Side-chain requirements of a nanobody against a peptidase A2 domain-containing protein

A glutamate projects from a strand of the target, a peptidase A2 domain-containing protein, and meets two serines and two phenylalanines of the starting nanobody. All structures and effects on binding described here are computed, reflecting a prediction model's assessment of the interface rather than any measurement.

Target sequence: MGLVYVDIVVKHGDRRRDVRALVDSGATYTVLRRDVWEYLGLKPMGEMEFVLADGTTIRRGISEALVELPGYGERHTPVVLGESEDENLLGVVTLEIFGLVLDPFRRELRPIRALMK

Starting nanobody: QVQLQESGGGLVQAGGSLRLSCAASERISSFFMMGWYRQAPGKEREFVATIFWSGSTDYADSVKGRFTISRDNAKNTVYLQMNSLKPEDTAVYYCAAGELSGGRLTRYWGQGTQVTVSS

Predicted complex (target, then binder):
């Protein structure tokens, strides 16, 4: 298995929830399962369409939440309001906000770096 | 296409203040987020501050309590008030915006404005 999980804390207002999220460099956006975002009291601030691998189009709400990533502090990030069957995912936009990239070879998050000459 | 123009940079003494402005060519109320990044010579671009459409704000630890991000939707402008400036705040400051449209977050960058803090 080449899957990479991280433990994050998702926060909104005075509520917080520990979440084990799959780091998915193929996912543009962080996704929270319904039980997570309902508990946090997140409300949709807009909608987005997603095209699935089979060509099917689905719609999901989008919101913002405060995400704490241990060792890297906390940042607000866009989050997709997932359904009960969706996975908790940590997406590329959230990684970029933290200045991180998934190193799939080492299976870890690493800072984005330019080559030094 | 969204255009962002920074202004308000310059030379200031340590302990001084500056206010940066970022004027957008589109209504900023439609952006999911707007913010500031900075890049010092020989360093990577780093996060400074962000304001979301909800009004929520984030700050890098190095600037918390000294810098304040704000916006004026009527003027399509985001501001960065920088107080108690230090020489290590010297950098090119870039305005950035994130627009949610067509199922994607598109990021736009300004050209940057130089801030130089002298001791």

Numbering runs sequentially along each chain, and edited positions always belong to the binder. The glutamate is target E64. Each candidate is built on, and compared with, the best design so far, called the template.

The first candidate combines D to S at position 58, in CDR2, with E to R at position 99, in CDR3. D58 lies against target R75 and hydrogen-bonds to target H76, while E99 has no stable partner. Predicted affinity rises, and both edits enter the template. S58 keeps the bond to the H76 backbone but not to its side chain, and R99 stays unengaged. Reduced negative charge may suit this glutamate-rich site, although neither edit is isolated.

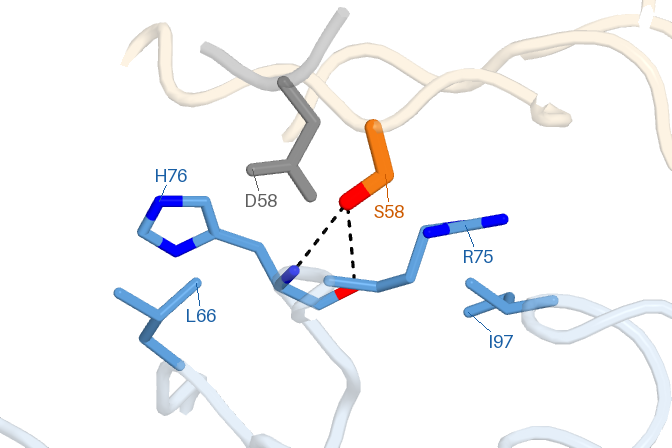
D to S at position 58 near target L66, R75, H76 and I97, with the old side chain gray, the new one orange and the target blue. The close-ups each come from a single predicted structure, whose polar contacts are dashed; some don't hold up in repeat predictions, and the text doesn't count them.

The next edits are F to W at position 52, which rests on target E64, H76, T77 and P78, and L to K at position 100, which meets target G46 and E47. The candidate ranks far lower. It has no reliable pose, but an oversized ring or a partly buried charge could be responsible.

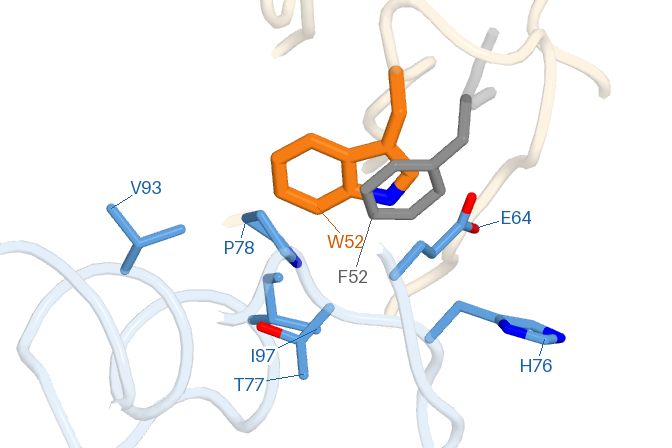
F to W at position 52, among target E64, H76, T77 and P78.

W to I at position 53 replaces a ring lying on target M45, while R to F at position 107 replaces the salt-bridge partner of target E96. Predicted affinity falls. I53 only grazes M45 and F107 merely brushes target Y29, so lost packing and lost charge pairing are both plausible causes.

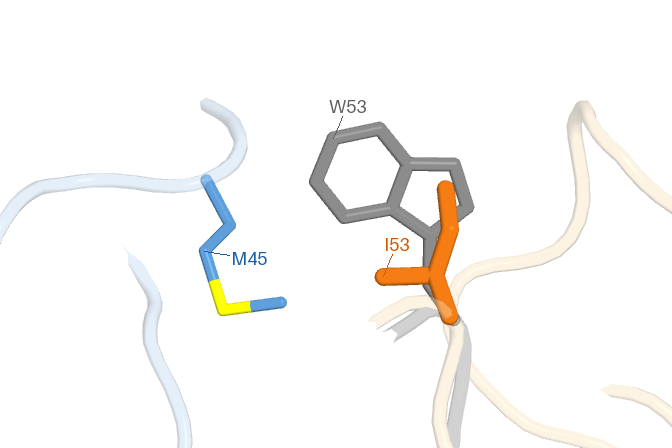
W to I at position 53, beside target M45.

Another candidate joins G in place of the CDR1 phenylalanine, F to G at position 32, to R to Y at position 107. F32 covers target M45, I62, S63 and P78, and R107 pairs with target E96. The combination is computed to be strongly unfavorable. The binder cannot be placed with confidence, perhaps because glycine leaves a cavity and tyrosine supplies no charge.

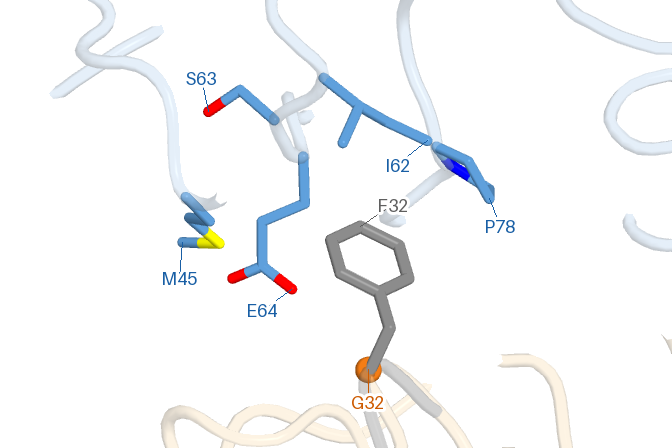
F to G at position 32, overlaid on the template's pose near target M45, I62 and P78.

F to L at position 52 accompanies Y to T at position 59. F52 spans target E64 and H76 through P78, and the Y59 backbone bonds to target R75. This candidate comes out far behind in the prediction. L52 reaches the same neighbors, whereas T59 scarcely meets R75. Leucine may fill the space less well than a flat ring, or the lost bond may matter.

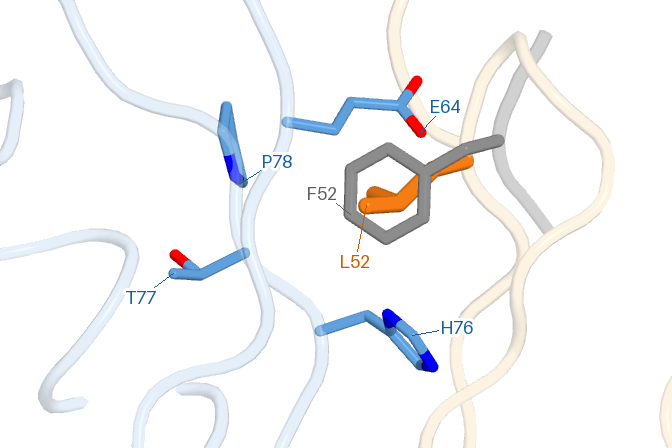
F to L at position 52, against target E64, H76, T77 and P78.

S to R at position 58 and L to W at position 100 alter residues that touch target R75 and H76, and target G46 and E47, respectively. Predicted affinity decreases sharply. No dependable pose emerges; arginine might repel R75, and either larger side chain might crowd the interface.

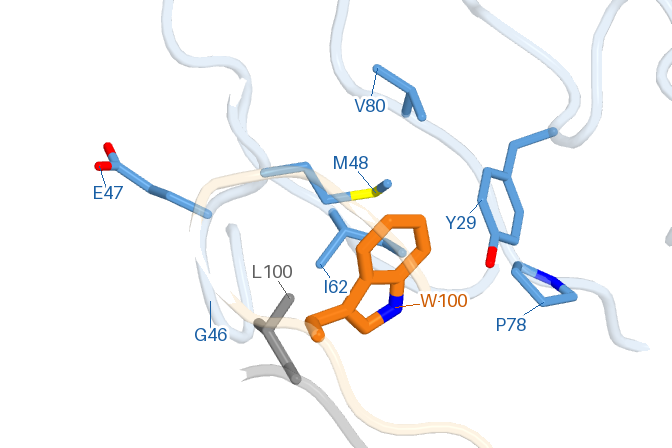
L to W at position 100, overlaid on the template's pose near target G46, E47 and M48.

I to T at position 28, a CDR1 site without steady contacts, is paired with S to N at position 58, which bonds to the backbone of target H76. The pair ranks lower. N58 keeps that bond and adds packing with target H76 and I97, while T28 remains free, so the contacts do not explain the result.

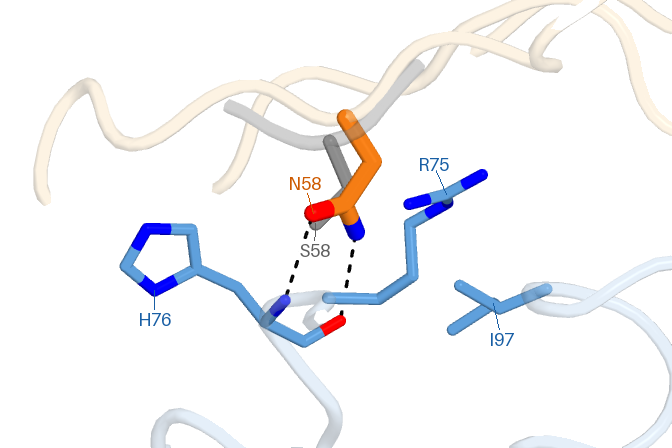
S to N at position 58, near target R75, H76 and I97.

F to L at position 32 and R to N at position 107 revisit the ring over target M45, I62, S63 and P78 and the bridge to target E96. Predicted affinity falls steeply. The pose is uncertain, but leucine offers less surface than phenylalanine and asparagine cannot form an ion pair, either of which could contribute.

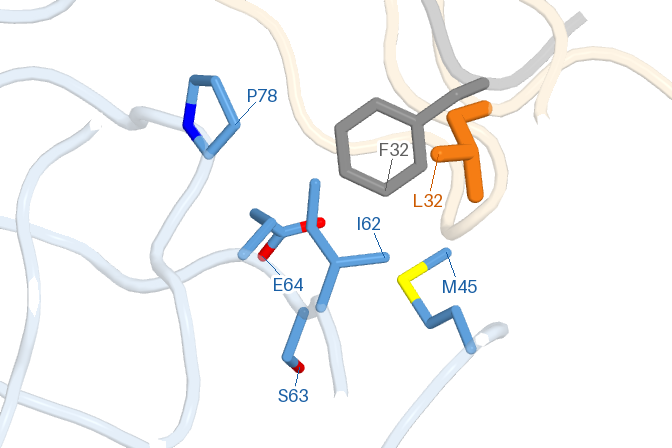
F to L at position 32, near target M45, I62, S63 and P78.

The following candidate carries S to A at position 58 and G to K at position 103. S58 bonds to the main chain of target H76, and G103 pairs backbone to backbone with target E49. It ranks much lower, and its placement is unresolved. Alanine lacks the hydroxyl, and lysine may disturb a close CDR3 approach that glycine permits.

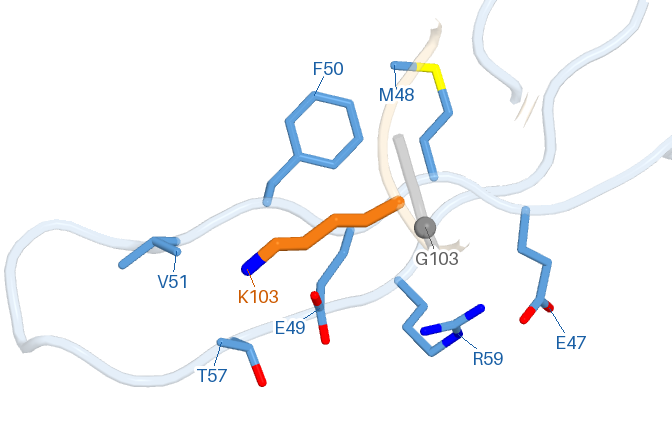
G to K at position 103, overlaid on the template's pose near target M48, E49 and F50.

W to L at position 53 changes the residue on target M45, and S to G at position 56 changes one that bonds to target E64 and leans on target H76. Together they are computed to be unfavorable. L53 and G56 hardly reach M45 and E64, respectively, which suggests a looser CDR2 fit.

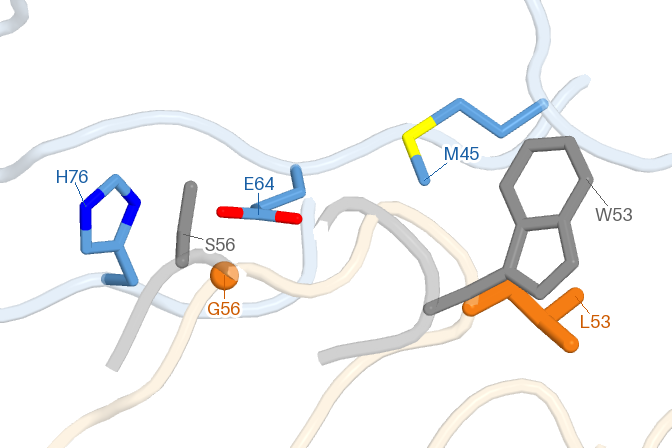
W to L at position 53 and S to G at position 56, with target M45, E64 and H76.

S to G at position 54, also bonded to target E64, comes with Y to F at position 59, whose backbone engages target R75. Predicted affinity decreases. F59 preserves its bond while G54 loses contact, making the missing serine hydroxyl the likelier, though unproven, cause.

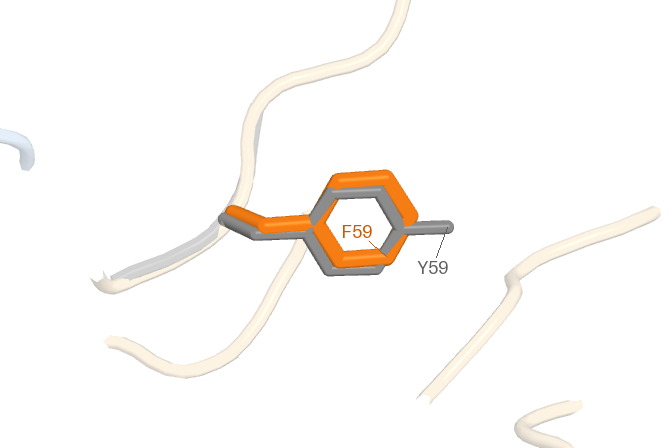
Y to F at position 59, with no target residue close enough to draw.

F to R at position 52 and S to N at position 54 both affect partners of target E64, with F52 also covering target H76 through P78. The candidate comes out well behind in the prediction. Without a trustworthy pose, one can only infer that arginine may fit this ring's place poorly despite the nearby acid.

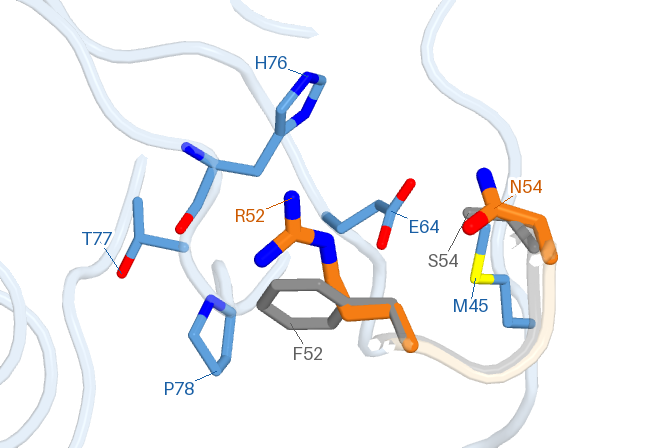
F to R at position 52 and S to N at position 54, overlaid on the template's pose near target E64, H76 and P78.

S to N at position 58, beside target R75 and H76, recurs with L to V at position 105, which touches target Y29 and M48 and bonds to Y29 through its backbone. The result ranks far lower. N58 behaves as before and V105 retains the packing, but the backbone bonds from position 105 to Y29 and from binder Y59 to R75 disappear. Valine's branching near the main chain may shift CDR3.

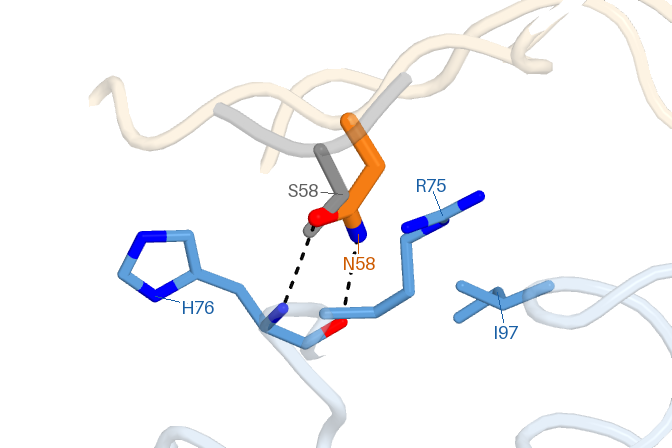
S to N at position 58, with target R75, H76 and I97.

F to H at position 52 and L to K at position 105 replace the ring between target E64 and P78 and the leucine on target Y29 and M48. Predicted affinity decreases greatly. The model settles on no clear arrangement, possibly because both sites prefer nonpolar side chains.

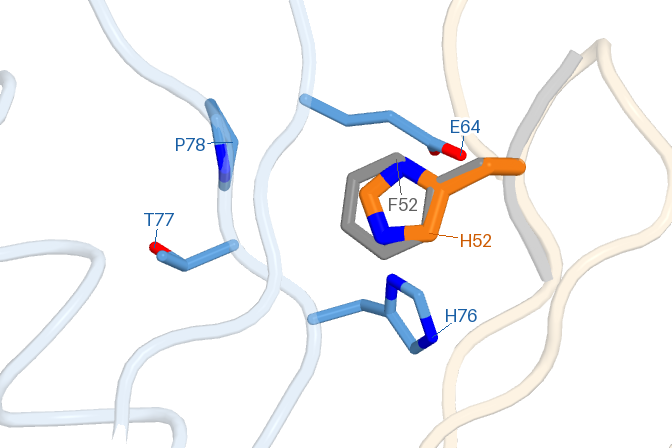
F to H at position 52, among target E64, H76, T77 and P78.

W to E at position 53, over target M45, is combined with R to K at position 104, which has no lasting contact. The candidate ranks higher and becomes the template. E53 only skims M45 and K104 finds no partner, leaving the gain unexplained by contacts.

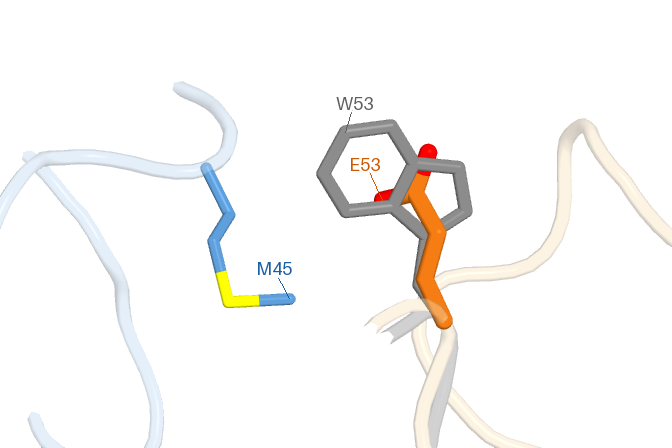
W to E at position 53, beside target M45.

On this template, E to W at position 53 joins T to I at position 57; the old residues lightly touch target M45 and H76, respectively. Predicted affinity increases greatly, and both edits are kept. W53 now lies across target M45, S63 and E64, while I57 still only grazes H76. Broader packing may help, but tryptophan was just removed in a favorable candidate, so its value may depend on the accompanying edits.

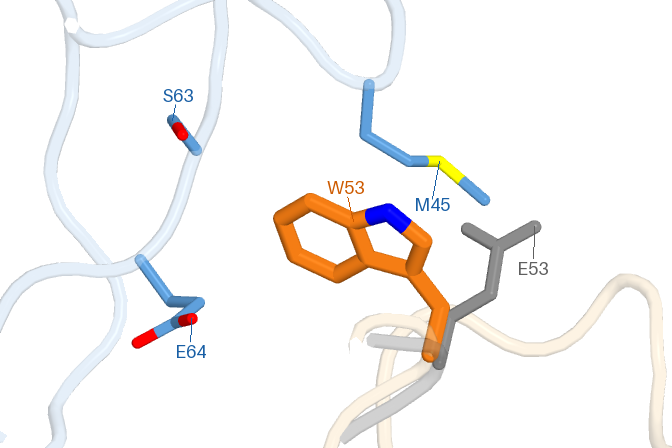
E to W at position 53, against target M45, S63 and E64.

This candidate is the best overall, ranking far above the start with a confidently predicted interface. It retains D to S at position 58, E to R at position 99, R to K at position 104 and T to I at position 57.

Final nanobody: QVQLQESGGGLVQAGGSLRLSCAASERISSFFMMGWYRQAPGKEREFVATIFWSGSISYADSVKGRFTISRDNAKNTVYLQMNSLKPEDTAVYYCAAGRLSGGKLTRYWGQGTQVTVSS

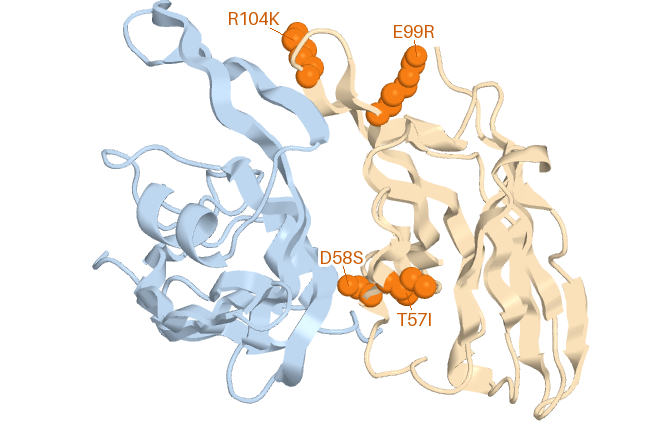
The final complex, with the target pale blue, the binder pale orange and side chains that differ from the start as orange spheres.

The predictions favor a binder that lays aromatic rings, F32 and F52, on the target strands around P78, with W53 beside them when I57 and K104 are present. They favor small hydroxyl side chains at positions 54 and 56 for target E64, and at 58 for the target H76 backbone. In CDR3 they favor leucines at 100 and 105, glycine at 103 against target E49, and arginine at 107 opposite target E96. Because the edits came in pairs, individual preferences remain inferences, but the predictions argue against replacing either phenylalanine, enlarging position 58, placing lysine at 100, 103 or 105, or removing the charge at 107.